# Reading a nanobody interface on a DUF6504 protein

The surface this nanobody covers is a patch of strands and adjoining loops on a DUF6504 domain-containing protein from a Bacillota bacterium. It mixes exposed backbone, aromatic rings and charged side chains.

Target: MVEKIDEPVDVMAAFFGGRLVPRLFKWHGRRYAVKEVTSMWTDLEGQFRRYFYAVTTDAPNLYELVFSTKDLRWLLIKIYFD

Starting nanobody: EVQLQASGGGLVQAGGSLRLSCAASGRTAHIIILAWFRQAPGKEREFVTAINFIRDRTSYTDSVKGRFTISRDNAKNTVYLEMNSLKPEDTAVYYCATVRNGLNVNIYDESDYDYWGQGTQVTVSS

Predicted complex (target, then binder):
Amino acid sequence: MVEKIDEPVDVMAAFFGGRLVPRLFKWHGRRYAVKEVTSMWTDLEGQFRRYFYAVTTDAPNLYELVFSTKDLRWLLIKIYFD
Amino acid sequence: EVQLQASGGGLVQAGGSLRLSCAASGRTAHIIILAWFRQAPGKEREFVTAINFIRDRTSYTDSVKGRFTISRDNAKNTVYLEMNSLKPEDTAVYYCATVRNGLNVNIYDESDYDYWGQGTQVTVSS
């Protein structure tokens, strides 16, 4: 199952090995520690690159995050459920 | 982790159709890529098609394009392979497989896949 969220989130991210990597995100007052990035890709929105991440946490769900270079903001765009 | 069960094989005449199913259980929310491979007698196992659950992208080997369609049913954690206009050359054991992690995956390379279902036999008679 997939739920479309499309909501702003706060993300603590690091530059590691020349890549931007999300480490933790905060959504609806809860903190979600990123355990593993299992997919990464990019696209262009106009002239601005967006960076997509599929991440796992303590929860059994998969979270899809995007970082926009246009406004330097993060969104949680989808949650994947069993 | 993830368990896969392929089914739906059988005997069909050339020009016929079959639908294969790959049922997934376990940690199914973490599936990124699911693929079908096939192995004909005396040949190496070869890539047929794959679906990326996150990107909603599909890929097909050239010999099945336009005849085969991969799809999924999110409610049942099942991936389907619709096979139309079947040819004797499509005779093989068909396997479904998935990866533990979707980073740096060559979708065409069977060695990149971590979880495999048992195969299902498809036989196309002339």
């Amino acid at each position: 199952m997939v739920e479309k969220i499309d909501e702003p989130v706060d993300v603590m991210a690091a530059f590691f090995g020349g890549r931007l990597v999300p480490r933790l995100f905060k959504w609806h007052g809860r903190r979600y520690a990123v355990k593993e990035v299992t997919s990464m890709w990019t696209d262009l929105e106009g002239q601005f690159r967006r960076y997509f991440y599929a991440v796992t946490t303590d929860a059994p769900n998969l979270y899809e995050l995007v970082f926009s270079t246009k406004d330097l903001r993060w969104l949680l765009i989808k949650i994947y459920f069993d | 982790e993830v368990q896969l069960q392929a089914s739906g094989g059988g005997l069909v005449q050339a020009g016929g159709s079959l639908r294969l199913s790959c049922a997934a259980s376990g940690r199914t929310a973490h599936i990124i890529i699911l693929a079908w491979f096939r192995q004909a007698p005396g040949k190496e196992r070869e890539f047929v098609t794959a679906i990326n659950f996150i990107r909603d992208r599909t890929s097909y080997t050239d010999s099945v394009k336009g005849r085969f369609t991969i799809s999924r049913d999110n409610a049942k954690n099942t991936v389907y392979l619709e096979m139309n206009s079947l040819k004797p050359e499509d005779t093989a054991v068909y396997y479904c497989a998935t990866v533990r992690n979707g980073l740096n995956v060559n979708i065409y390379d069977e060695s990149d896949y971590d979880y495999w279902g048992q195969g299902t036999q498809v036989t196309v008679s002339s």

All structures and binding effects here are predicted by computer, not measured at the bench. Numbering is sequential along each chain and follows no antibody scheme.

Initially, the binder's CDR1 loop meets target Thr56, Pro60, Asn61, Phe81 and Asp82. CDR2 lies against target Trp41, Leu62 and Tyr80, and CDR3 follows the target strand from Glu36 to Met40. Each variant carries replacements in the binder and is compared with the baseline, the best design so far.

## 1. Positions 54 and 56

With threonine in place of Ile54 and leucine in place of Asp56, the variant is far inferior by the score. Ile54 nestles against target Trp41, Leu62 and Tyr80, while Asp56 has no stable partner. The variant cannot be placed reliably. Threonine's hydroxyl may suit this greasy patch poorly, though either replacement could be responsible.

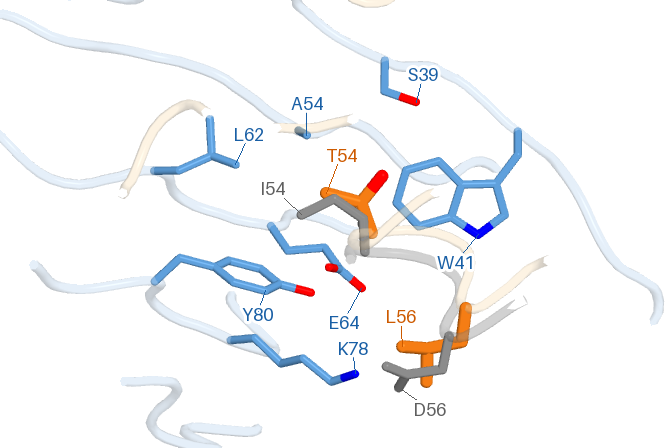
Thr54 and Leu56 near target Trp41, Leu62 and Tyr80, with old side chains gray, new ones orange and target residues blue. Only one of the repeated predictions is pictured each time, with dashes for its possible hydrogen bonds; a bond that most other predictions lack is treated as absent in the text.

## 2. Positions 27 and 29

Tyrosine in place of Arg27 and glutamine in place of Ala29 give a markedly inferior score. Arg27 only grazes target Asp82, but Ala29 fits against target Phe81 and Asp82, hydrogen-bonding to the latter through its backbone. No dependable pose emerges, perhaps because glutamine needs more room.

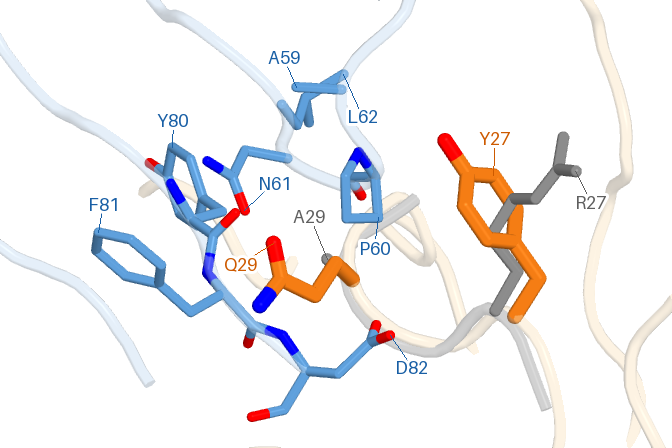
Tyr27 and Gln29, overlaid on the earlier pose, near target Pro60, Phe81 and Asp82.

## 3. Positions 105 and 112

Leucine in place of Val105, with serine in place of Asp112, is superior by the score. Neither CDR3 position holds a lasting target contact before or after, so contacts do not explain the gain. Both replacements enter the baseline.

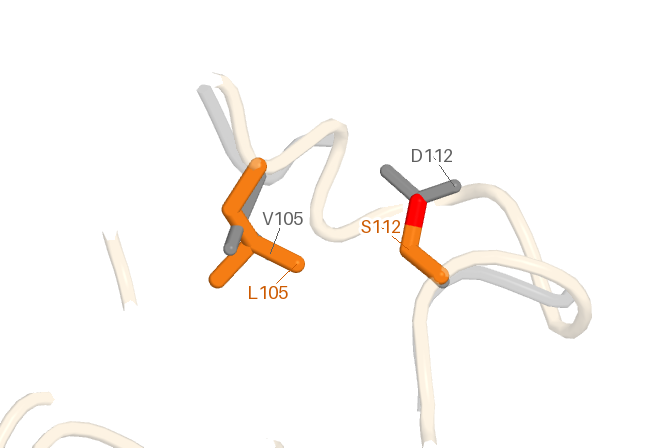
Leu105 and Ser112, with no target residue close enough to draw.

## 4. Positions 27 and 53

Aspartate in place of Arg27 and aspartate in place of Phe53 prove far inferior. In the baseline, Arg27 rests on target Pro60 and Phe53 brushes target Tyr80; the variant's position is uncertain. Repulsion from target Asp82 and loss of the aromatic ring are both plausible causes.

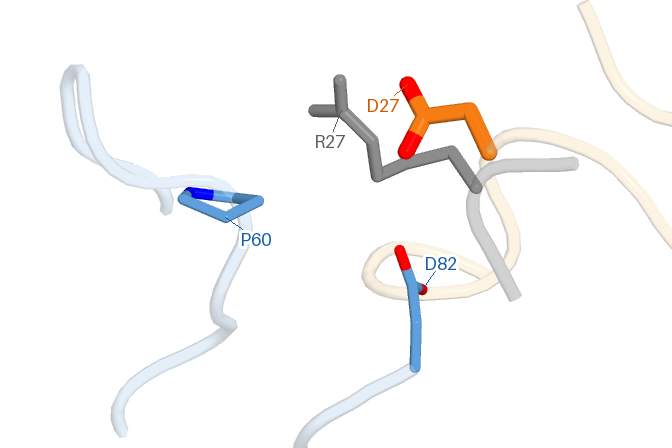
Asp27, overlaid on the earlier pose, near target Pro60 and Asp82.

## 5. Position 55

Leucine in place of Arg55 is inferior by a wide margin. Both side chains lie against target Trp41, so the contacts leave this unexplained. Arginine's positive group can interact favorably with an aromatic face, which leucine may be unable to match.

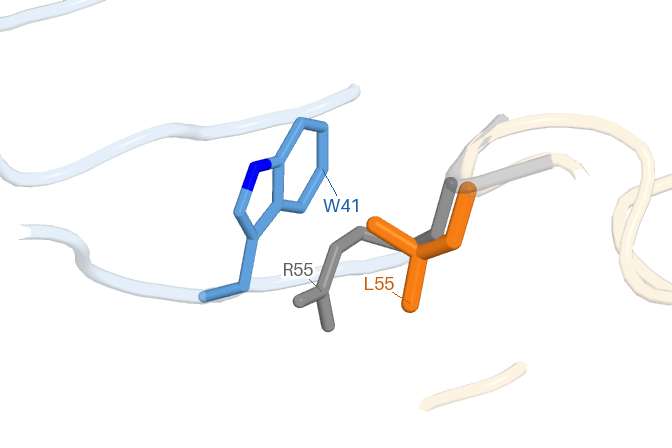
Leu55 beside target Trp41.

## 6. Position 111

Glycine in place of Ser111 leaves the score essentially unchanged. Neither residue engages the target consistently, and the baseline keeps serine.

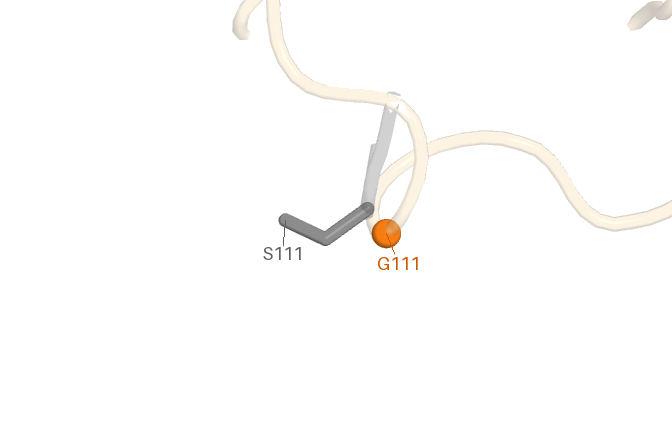
Gly111, with no target residue close enough to draw.

## 7. Positions 30 and 100

The variant with leucine in place of His30 and lysine in place of Arg100 is greatly inferior. His30 leans on target Thr56 and hydrogen-bonds to the backbone of target Pro60 and Asn61. Leucine's side chain cannot make such bonds and meets target Leu62 instead. Lys100 also gives up arginine's salt bridge to target Glu36, so two polar links vanish together.

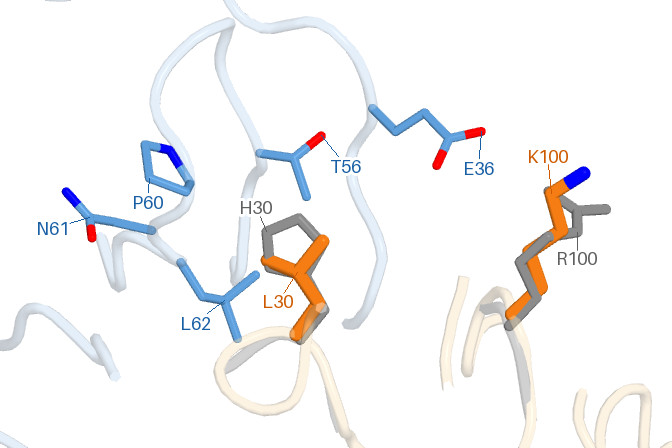
Leu30 and Lys100 with target Glu36, Thr56, Pro60, Asn61 and Leu62.

## 8. Positions 27 and 100

Leucine in place of Arg27, together with lysine in place of Arg100, is far inferior by the score. The baseline arginines touch target Pro60 and pair with target Glu36, respectively. The variant has no trustworthy pose, and the two effects cannot be separated.

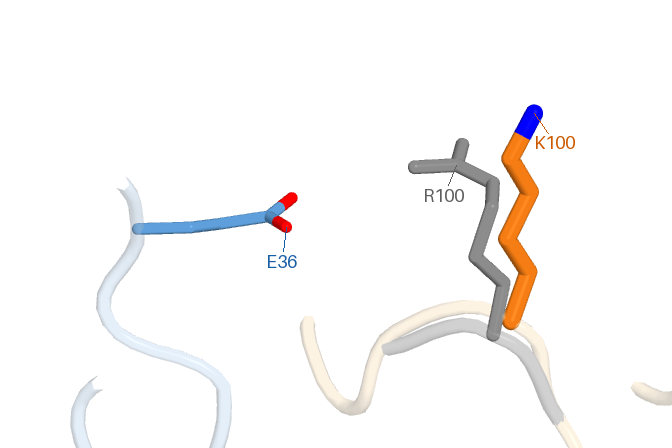
Lys100, overlaid on the earlier pose, near target Glu36.

## 9. Positions 54 and 57

Valine in place of Ile54 and threonine in place of Arg57 yield a superior score. Valine preserves the packing against target Trp41 and Tyr80, suggesting that a smaller nonpolar side chain suffices. Position 57 has no regular partner either way. At target Asp82, binder Arg27 gains a salt bridge and binder Thr28 loses a hydrogen bond. Both replacements carry forward, their separate contributions unknown.

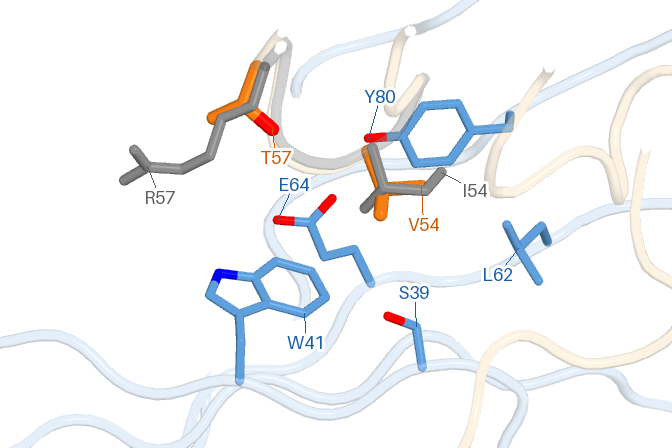
Val54 and Thr57 with target Trp41, Leu62 and Tyr80.

## 10. Positions 100 and 112

With lysine in place of Arg100 and glutamate in place of Ser112, the score is about level. Lysine loses the bridge to target Glu36 and just skims target Thr38, while position 112 remains unengaged. Binder Leu103 also loses its packing on target Val37 and Thr38. The baseline stays, but this tolerance hints that the other replacements mattered in variants 7 and 8.

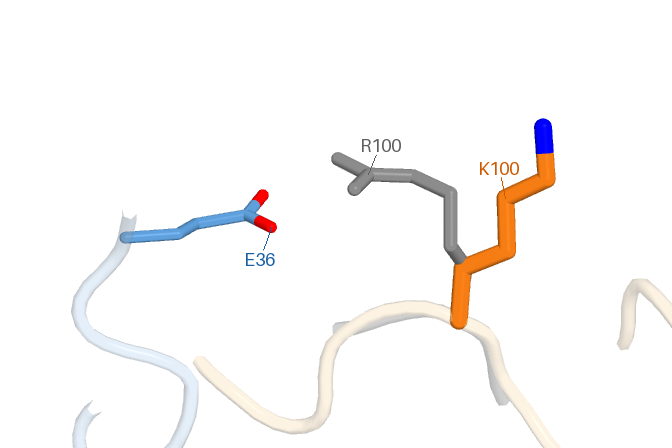
Lys100 near target Glu36.

## 11. Positions 26 and 103

Tyrosine in place of Gly26 and tyrosine in place of Leu103 make a much inferior variant. Gly26 lightly touches target Asp82. Leu103 lies along target Val37 through Met40 and shares a backbone hydrogen bond with target Thr38. No reliable arrangement is found, and either ring might crowd its site.

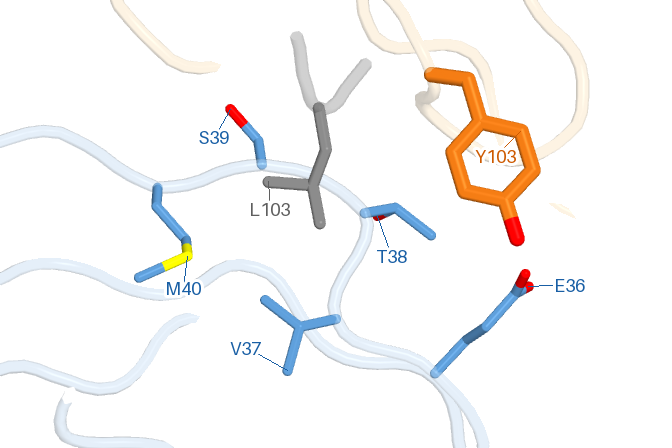
Tyr103, overlaid on the earlier pose, beside target Glu36 through Met40.

## 12. Position 101

By the score, glycine in place of Asn101 is far inferior. Asparagine hydrogen-bonds to the backbone of target Val37 and sits against target Thr38; with glycine, the pose becomes uncertain. Removing the side chain probably costs those contacts and may loosen the loop.

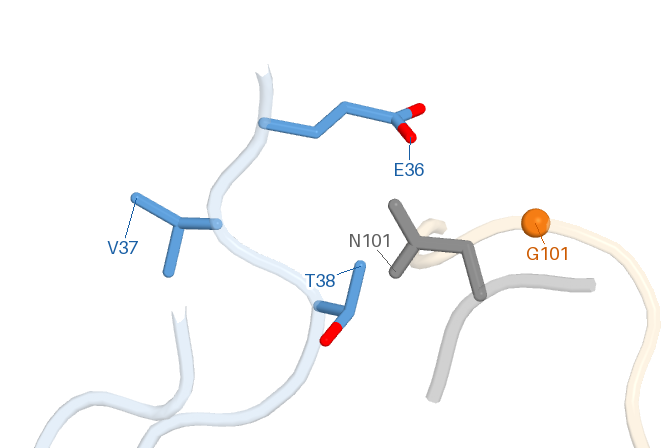
Gly101, overlaid on the earlier pose, near target Glu36, Val37 and Thr38.

## 13. Positions 54 and 56

Leucine in place of Val54 plus tryptophan in place of Asp56 is sharply inferior. Val54 fits against target Trp41 and Tyr80, and Asp56 just reaches target Lys78. The variant has no convincing placement. Leucine's different branching may fit badly, or tryptophan may be too bulky.

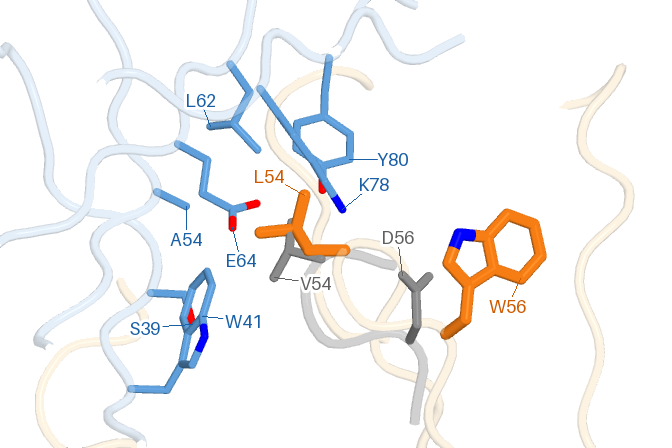
Leu54 and Trp56 near target Trp41, Lys78 and Tyr80.

## 14. Position 100

Glutamate in place of Arg100 is far inferior by the score. The baseline's salt bridge to target Glu36 gives way to an unresolved pose. Since lysine is tolerated without that bridge in variant 10, repulsion between the glutamates is a likelier explanation than the lost bridge alone.

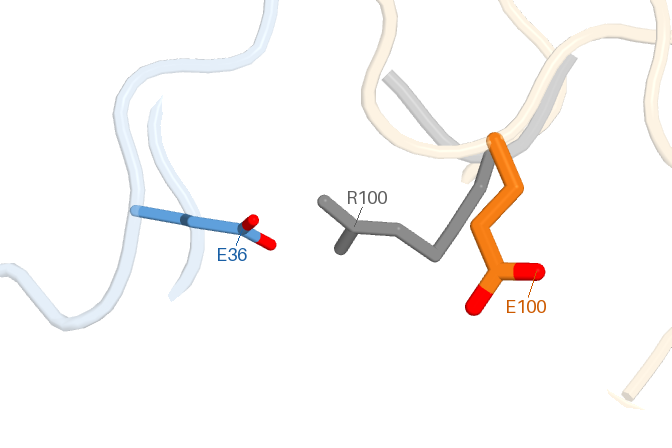
Glu100, overlaid on the earlier pose, near target Glu36.

## 15. Positions 52 and 56

The variant with aspartate in place of Asn52 and glutamate in place of Asp56 is superior. Position 52 has no persistent contact in either form. Glutamate, one carbon longer than aspartate, turns a glancing touch on target Lys78 into a salt bridge, plausibly helping. Binder Arg55 gains a hydrogen bond to target Met40's backbone, while binder Arg27 loses its bridge to target Asp82. Both replacements join the baseline.

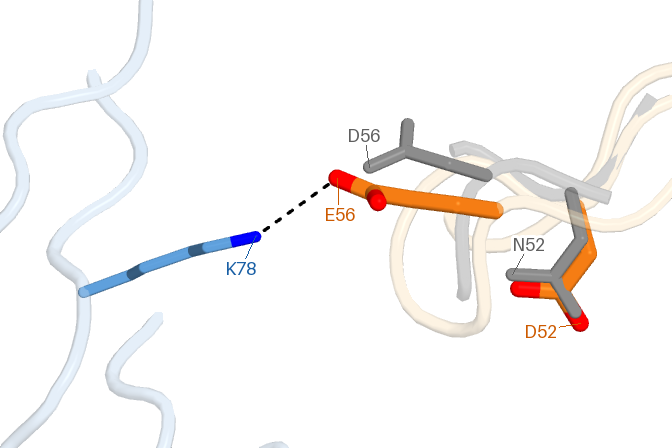
Asp52 and Glu56 with target Lys78.

## 16. Positions 101 and 103

Serine in place of Asn101 and phenylalanine in place of Leu103 are inferior by the score. Serine scarcely reaches target Thr38, where asparagine packs. Phenylalanine still covers target Val37 through Met40 but lacks leucine's backbone bond to Thr38. Binder Arg27 regains its bridge to target Asp82, apparently too little compensation for a looser CDR3 fit.

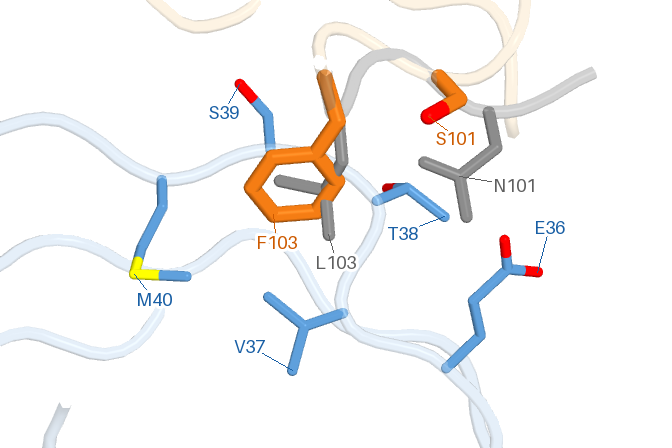
Ser101 and Phe103 along target Glu36 through Met40.

## 17. Positions 100 and 103

Glutamine in place of Arg100 and glycine in place of Leu103 give a far inferior result. No firm pose emerges. Glutamine cannot form arginine's salt bridge to target Glu36, and glycine has no side chain to cover target Val37 through Met40. Either loss could contribute.

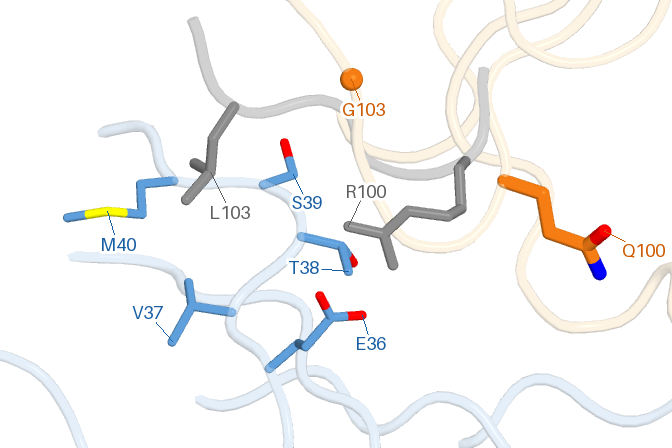
Gln100 and Gly103, overlaid on the earlier pose, beside target Glu36 through Met40.

## 18. Position 100

Asparagine in place of Arg100 is superior by the score. It gives up the salt bridge to target Glu36 and merely brushes target Thr38. Binder Asn101 picks up a hydrogen bond to Glu36, while binder Leu103 loses its backbone bond to Thr38. The shorter, neutral residue may let its neighbor serve Glu36 instead. Asn100 enters the baseline.

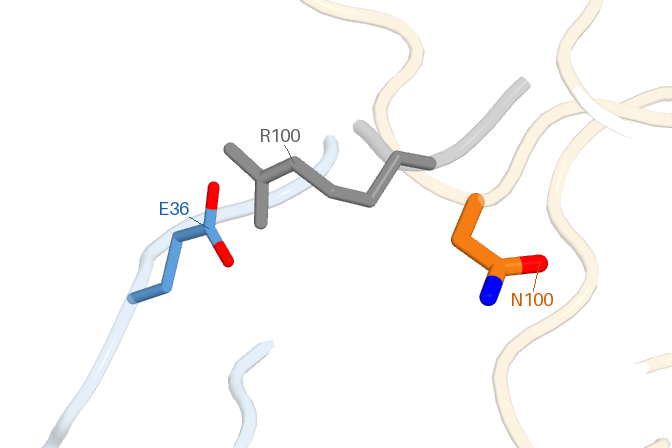
Asn100 near target Glu36.

## 19. Position 101

Arginine in place of Asn101 scores about the same. It keeps the packing on target Thr38, adds packing on target Glu36, and exchanges the hydrogen bond to Glu36 for a salt bridge. Either polar side chain seems adequate, and the baseline retains asparagine.

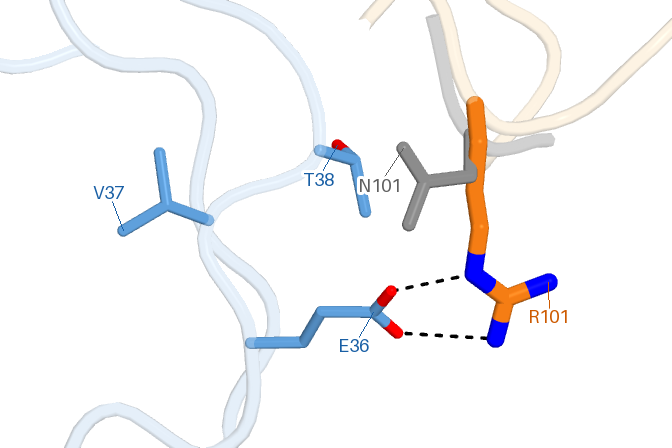
Arg101 with target Glu36, Val37 and Thr38.

## What this target wants from a binder

The best design is variant 18, far superior to the start by the score and with a confidently predicted interface. It carries Asp52, Val54, Glu56, Thr57, Asn100, Leu105 and Ser112.

Final nanobody: EVQLQASGGGLVQAGGSLRLSCAASGRTAHIIILAWFRQAPGKEREFVTAIDFVRETTSYTDSVKGRFTISRDNAKNTVYLEMNSLKPEDTAVYYCATVNNGLNLNIYDESSYDYWGQGTQVTVSS

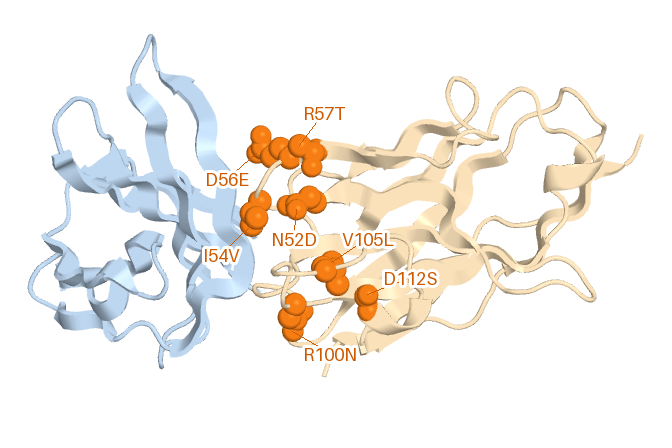
The final complex, with the target pale blue, the binder pale orange and side chains that differ from the start as orange spheres.

In CDR1, the predictions favor keeping Thr28 and small Ala29, whose backbones bond to target Asp82, and His30, which bonds to the backbone of target Pro60 and Asn61. Binder Ile32 rests on target Thr38 and Ser39.

In CDR2, they favor a compact, branched hydrophobe such as Val54 against target Trp41 and Tyr80, arginine at 55 against Trp41, and glutamate at 56 reaching target Lys78.

In CDR3, they favor neutral Asn100 and a side chain at 101, asparagine or arginine, that can bond to target Glu36 while covering Thr38. Binder Gly102 pairs with Thr38's backbone, and Leu103 covers target Val37 through Met40.

The clearest things to avoid, each tested alone, are leucine at 55, glutamate at 100 and glycine at 101. Replacing Arg27, Ala29, His30 or Leu103 also fares poorly, though only in paired changes. A salt bridge by itself is no guarantee of better predicted binding: the design improves when it gains one at position 56, and again when it loses one at position 100.